# Fitting a minibinder to a charged and nonpolar site on a MerR-type protein

A surface that mixes charged and nonpolar groups poses a chemical problem: a binder has to shield the oily side chains from water without burying charges that have no partner. The target here, an HTH merR-type domain-containing protein from Methylobacteriaceae, presented such a surface, built from helices, short strands and loops. All structures and binding effects described here were computed, and none was measured.

Target sequence: MLISEFARVVGLTPDTVRFYVRLGLLLPDRTSKGGRTPYSVFTSEHVRTVEDIRLGQMLGLSLNQMLALKKEHDAEGLSPARSKEIALMLLGEIEQKADNLNTMASWLRSSIAWEDGGRHGPRPKMPVIHKI

Starting sequence of the 89-residue minibinder: MGKIEVKLMKFGELAGAFIPMSVPKEIAEKLLKLLLELEKKHPEIKVHEEGDDEKGPDYIYVDVMIMAKDEKTLEELVKKVFKAVEEAQ

This is the structural model for those sequences.
Amino acid sequence: MLISEFARVVGLTPDTVRFYVRLGLLLPDRTSKGGRTPYSVFTSEHVRTVEDIRLGQMLGLSLNQMLALKKEHDAEGLSPARSKEIALMLLGEIEQKADNLNTMASWLRSSIAWEDGGRHGPRPKMPVIHKI
Amino acid sequence: MGKIEVKLMKFGELAGAFIPMSVPKEIAEKLLKLLLELEKKHPEIKVHEEGDDEKGPDYIYVDVMIMAKDEKTLEELVKKVFKAVEEAQ
Repeated sequence: MLISEFARVVGLTPDTVRFYVRLGLLLPDRTSKGGRTPYSVFTSEHVRTVEDIRLGQMLGLSLNQMLALKKEHDAEGLSPARSKEIALMLLGEIEQKADNLNTMASWLRSSIAWEDGGRHGPRPKMPVIHKI
Repeated sequence: MGKIEVKLMKFGELAGAFIPMSVPKEIAEKLLKLLLELEKKHPEIKVHEEGDDEKGPDYIYVDVMIMAKDEKTLEELVKKVFKAVEEAQ
């Protein structure tokens, strides 16, 4: 696939796809065209790579963190111990996000109850949210 | 050329910019010469070109990636890239 079709298939803009290539997150093949500027060529494996990037972003990884993990993997692979260390880090970040969301939901429930009850007593205070 | 949209990003302590362009072939050689001169002078600037299958054979895709130590340096370098674009047209 050339970039226009690939971007459509994976649901990204062509500029975002090019950005991932420039970062080294995607490594497309190039057409071997005689004497002309070559094109990037993408396969079903590159579709899976984009799915992995999305998963990493949903888990809270930055593009820079994903690049660092890719470099480590490409150089020596990830040991079972290193893989567990990464998973524990991601789990901790996800659990903090869930705690923050639960705290915000509790505050909203209290605020709704205070409003519905006629605004008697002090307004529920917006909570402090722990940064991730 | 149409409008050029700069993507601003952070990479740890570095301030980054990504400047993708669809360049008409008529100005491509002149633009690339100016951009490659900037790349030689400024290690923060990396220039790339490839075929532009979106716009077809009358265009070449060109992008500039900039990774600078701070936002002030980044803004200065982005301005130099846009000046090169103006000069090529």

The starting binder met the target with four strands and a loop. Its M9, F11, F18 and M65 lay around target F19 and L23, its E50 and D63 faced target arginines, and the loop after strand 3 ran past target P38 and S4. Each mutant was compared with its parent, the best design at that point.

## 1. E50I

E50I was predicted to weaken binding greatly. In the parent, this glutamate on binder strand 3 formed salt bridges with target R18 and R30 and a hydrogen bond with target S40. Isoleucine can do neither, which probably explained the loss, although the mutant could not be placed reliably on the target. The glutamate was kept.

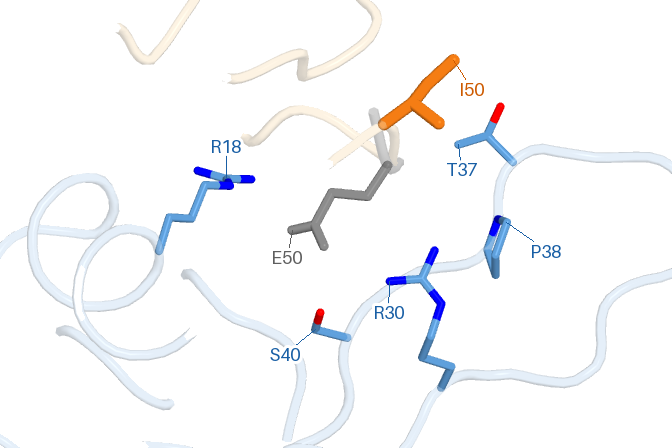
E50I laid onto the parent's pose, with the old side chain in gray, the new one in orange, and target R18, R30, T37, P38 and S40 in blue. Here and below, any dashes link polar atoms that lie close in one sampled model; the discussion ignores those that don't recur across predictions.

## 2. P20L

Predicted binding was essentially unchanged by P20L. The proline on strand 2 rested against target D15, and leucine reached target R18 as well. Other contacts shifted in both directions: binder H48 and E49 gained hydrogen bonds to target R30, while binder E50 lost its salt bridge to target R18 and binder K7 its hydrogen bond to target T16. Gains and losses may have cancelled, and the mutation was not retained.

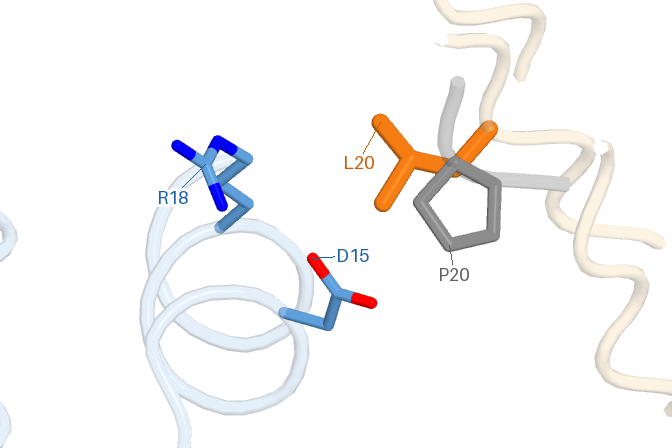
P20L beside target D15 and R18.

## 3. D52P

The loop mutation D52P was predicted to weaken binding. The aspartate only grazed target R18 and Y39, so lost side-chain contacts were an unlikely cause, and the mutant gave no trustworthy arrangement to inspect. Proline restricts the backbone and lacks an amide hydrogen, so it may have distorted the loop. The parent stood.

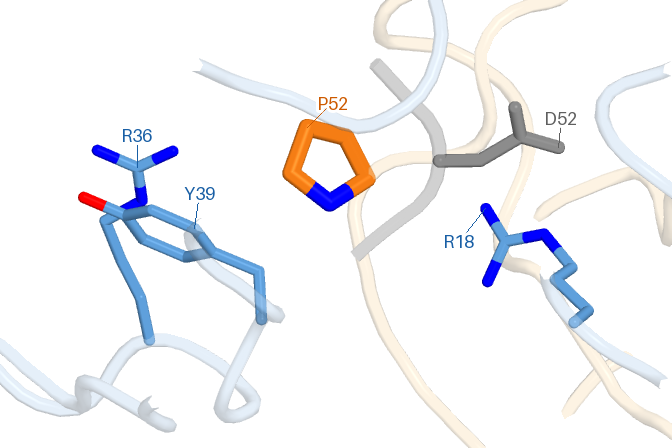
D52P with target R18, R36 and Y39.

## 4. D52S

At the same position, D52S was predicted to strengthen binding. Serine made a hydrogen bond to target R18, which aspartate had hardly reached, and binder E54 gained contact with target I3. Binder K7 lost its hydrogen bond to target T16, and binder D53 its contact with target Y39.

The new hydrogen bond was not necessarily the cause. Removing a charge next to binder D53 and E54, without stiffening the backbone, may have let this acidic loop settle more favorably. This mutant became the parent.

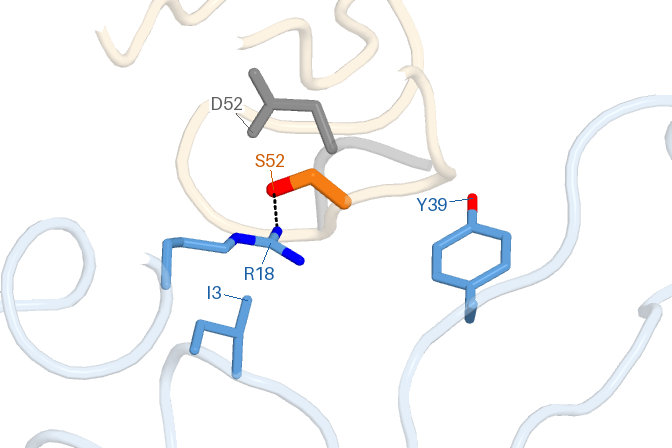
D52S with target I3, R18 and Y39.

## 5. G51F

G51F weakened binding in the prediction. The loop glycine shared a backbone hydrogen bond with target P38. Phenylalanine preserved it and added contacts with target G34, G35, T37 and Y39, so the contacts alone did not explain the result. Glycine can adopt backbone angles that strain other residues, and the loop may have depended on that freedom. Glycine stayed.

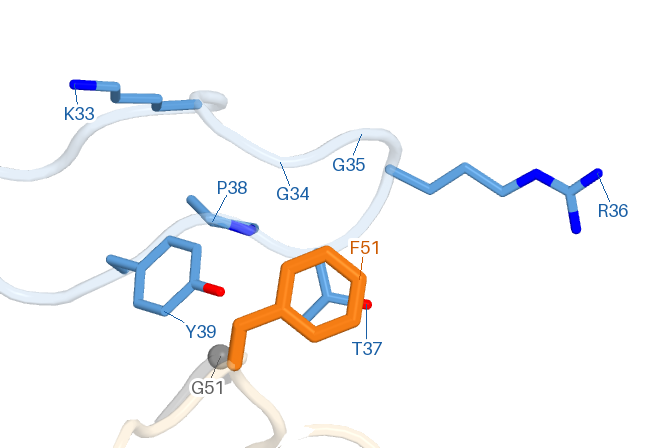
G51F alongside the target stretch from K33 to Y39.

## 6. E54K

A large loss of binding was predicted for the charge reversal E54K. In the parent, this loop glutamate lay against target I3 and P14 and formed a salt bridge with target R18, despite sitting near the like charge of target D15. No dependable complex emerged with lysine. Repulsion from the arginine plausibly outweighed any attraction to the aspartate, and the mutation was dropped.

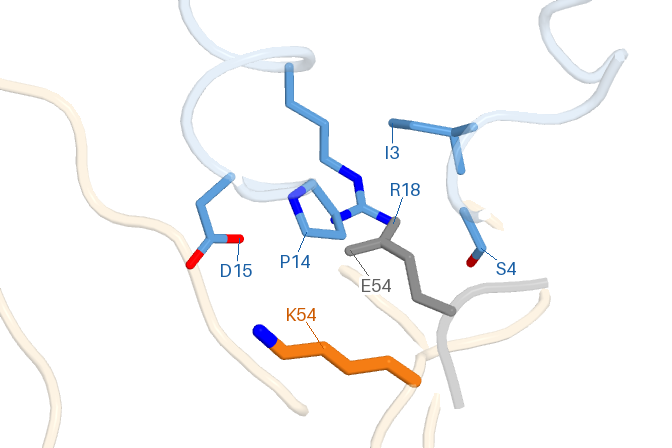
E54K among target I3, S4, P14, D15 and R18.

## 7. F18L

On binder strand 2, F18L was predicted to weaken binding. The phenylalanine had spanned target R18, F19 and R22, whereas leucine touched only F19. An aromatic face can lie against an arginine's flat, charged end as well as against another ring, so leucine probably supplied only the nonpolar part of this role. The parent kept its phenylalanine.

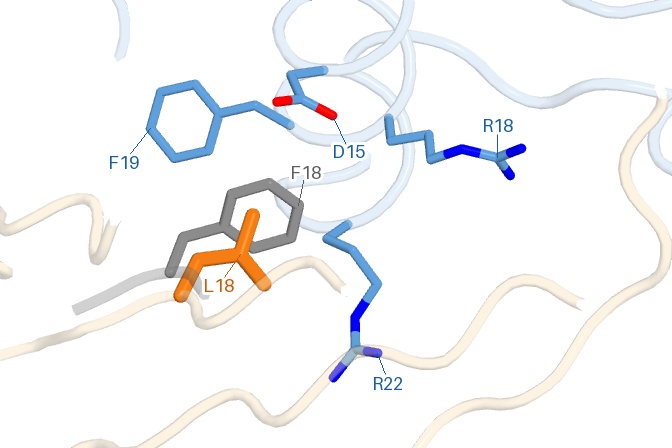
Binder F18L facing target D15, R18, F19 and R22.

## 8. K10E

K10E made little difference to predicted binding. This strand 1 residue hydrogen-bonded to target N64 through its backbone, and glutamate did the same. The side chain apparently contributed little to the interface, which would explain why even a reversed charge was tolerated. The mutation was not carried forward.

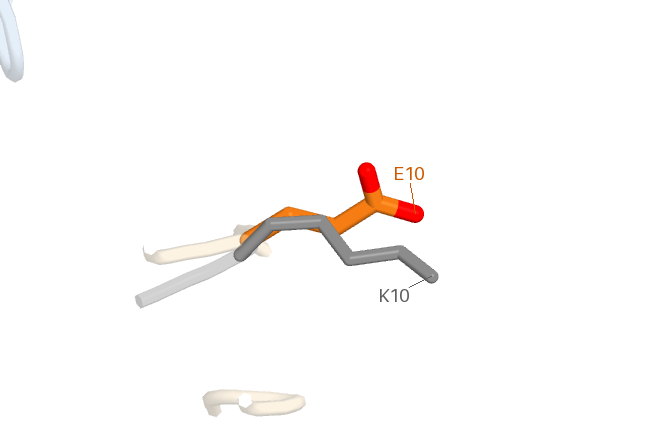
K10E, with no target residue close enough to be drawn.

## 9. D63W

D63W was predicted to weaken binding severely. The aspartate on strand 4 sat against target R22 and formed a salt bridge with it. Tryptophan removed the charge and added considerable bulk, and the mutant's position on the target was uncertain. Either change could have been responsible, and aspartate was retained.

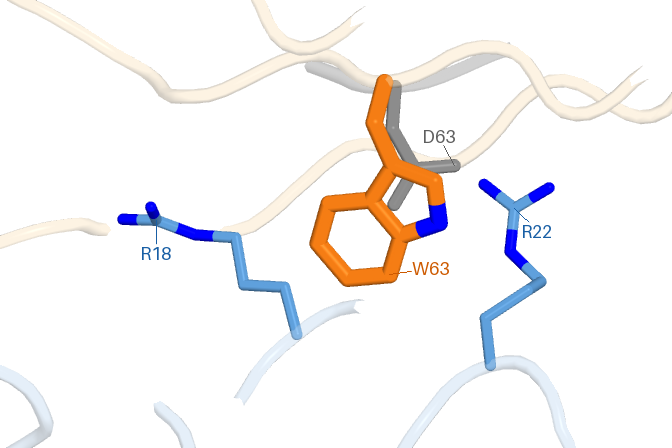
D63W near target R18 and R22.

## 10. M9F

Binding was predicted to strengthen with M9F. Methionine on strand 1 had contacted target F19, while phenylalanine also reached target L23 and L63. Its neighbors gained too: binder F11 now met target L63 and L67, and binder M65 met target L23. The broad, rigid ring seemed to fill out a nonpolar cluster across the target's helices. This mutant, carrying D52S and M9F, became the parent.

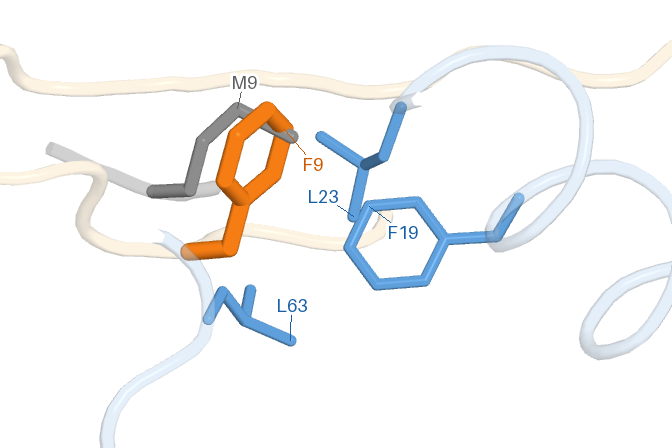
M9F with target F19, L23 and L63.

## 11. H48Y

H48Y left predicted binding about where it was. Both rings on strand 3 leaned against target R22. Nearby, binder E50 traded its salt bridges with target R18 and R30 for one with target R22, and binder S52 lost its hydrogen bond to target R18. The arginine cluster apparently offered alternative pairings of similar value. The parent was unchanged.

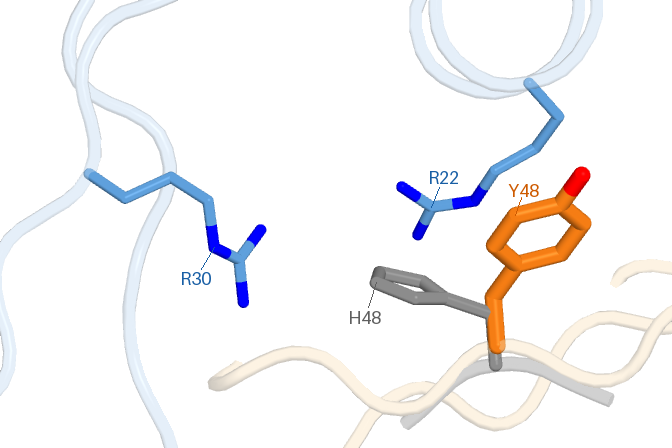
H48Y beside target R22 and R30.

## 12. F18I

F18I was predicted to weaken binding sharply. Isoleucine kept the phenylalanine's contacts with target F19 and R22 but lost target R18, and binder M65 parted from target F19 and L23. Both aliphatic replacements had thus lost target R18, supporting a need for the ring. Isoleucine's branching next to the backbone may also have disturbed the neighboring packing. The mutant was discarded.

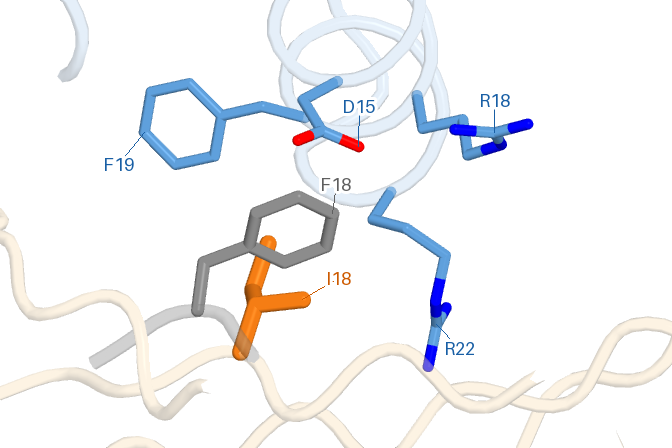
Binder F18I facing target D15, R18, F19 and R22.

## 13. D63Y

Much weaker binding was predicted for D63Y. Tyrosine touched target R18 and R22 but gave up the aspartate's salt bridge to R22, and binder E50 lost its bridge to target R30. Together with D63W, this suggested that a bulky aromatic group was a poor substitute for a compact negative charge here. Aspartate again stayed.

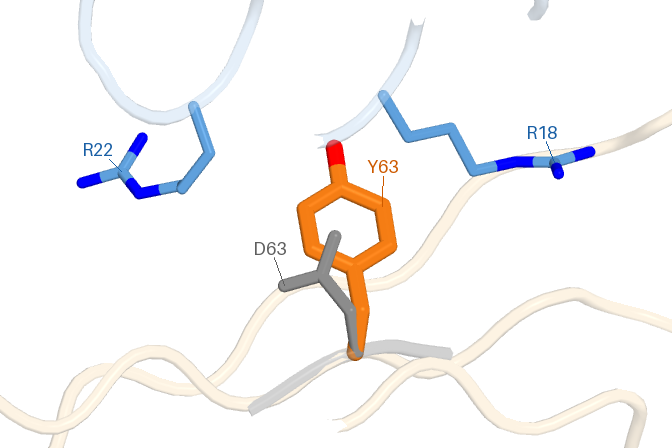
D63Y near target R18 and R22.

## 14. E49T

E49T had no clear effect on predicted binding. The strand 3 glutamate had touched target T37, whereas threonine made a backbone hydrogen bond to target R30. Binder E50 switched its salt bridge from target R18 to R22, and binder S52 lost its hydrogen bond to target R18. This looked like another roughly even exchange, and the mutation was not adopted.

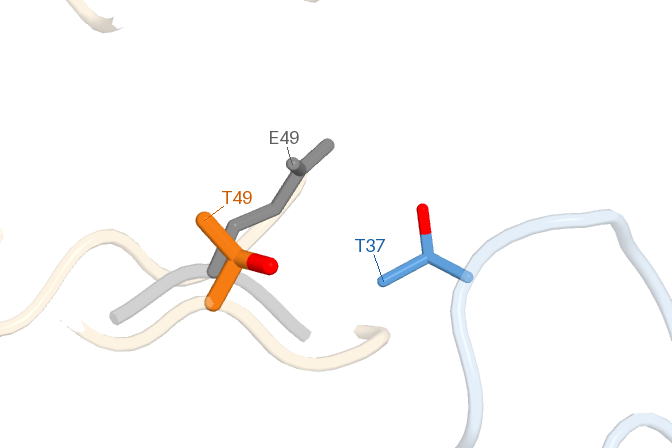
E49T beside target T37.

## 15. F9R

F9R was predicted to weaken binding. Arginine still touched target F19 but lost target L23 and L63, and binder F11 lost target L63 and L67. A new salt bridge between binder K7 and target D15 evidently did not compensate. A charged side chain probably suited this leucine-rich patch poorly, and phenylalanine was kept.

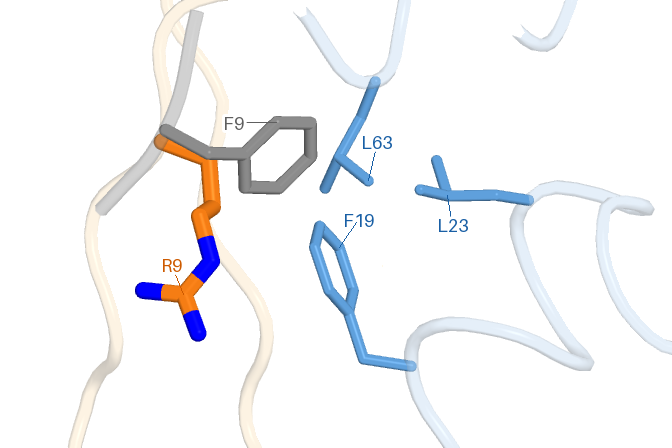
F9R with target F19, L23 and L63.

## 16. S52L

With S52L, predicted binding remained about the same. Leucine only brushed target I3 and lacked serine's hydrogen bond to target R18. Binder D53 lost its hydrogen bonds to target S4, while binder M21 gained a backbone hydrogen bond to target R18. The serine hydroxyl therefore seemed dispensable, consistent with D52S having helped by removing the aspartate. The parent kept serine.

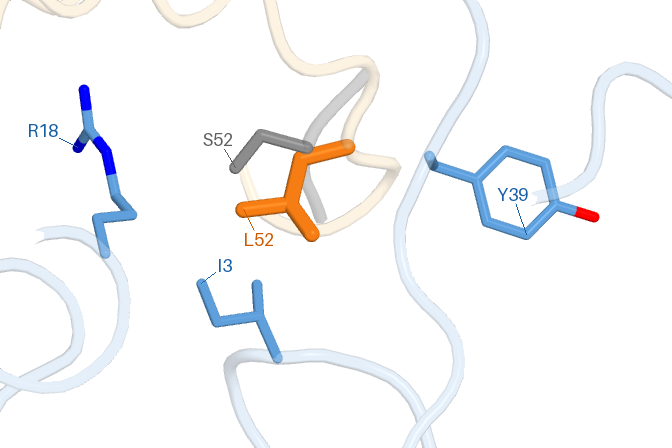
S52L with target I3, R18 and Y39.

## What the target favored

The best design carried D52S and M9F and was predicted to bind far more strongly than the starting binder, with a confidently modelled interface.

Final sequence: MGKIEVKLFKFGELAGAFIPMSVPKEIAEKLLKLLLELEKKHPEIKVHEEGSDEKGPDYIYVDVMIMAKDEKTLEELVKKVFKAVEEAQ

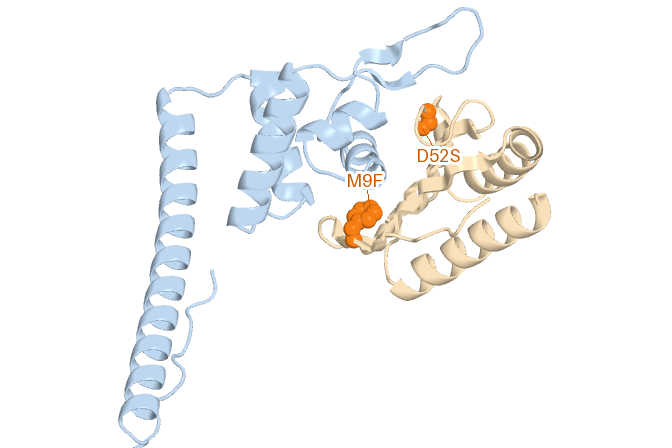
The whole final complex, with the target in pale blue, the binder in pale orange, and the side chains changed by M9F and D52S as orange spheres.

The predictions favored broad nonpolar side chains over target F19, L23, L63 and L67, supplied by binder F9, F11 and M65. At binder position 9, phenylalanine outperformed both methionine and arginine. At binder position 18, where the nonpolar patch met target R18 and R22, it outperformed leucine and isoleucine.

Opposite target R18, R22 and R30, the predictions favored acidic side chains at binder positions 50, 54 and 63. Individual salt bridges could change partners at little cost, but every tested replacement of these acids greatly weakened predicted binding. The binder loop did best with glycine at 51 and serine or leucine at 52, while binder positions 10, 20, 48 and 49 tolerated the substitutions tried.

The changes to avoid, by these predictions, were trading an interface acid for a nonpolar, aromatic or positive side chain, removing the ring at binder position 18, placing charge against the leucine patch, and putting bulk at binder position 51 or proline at 52.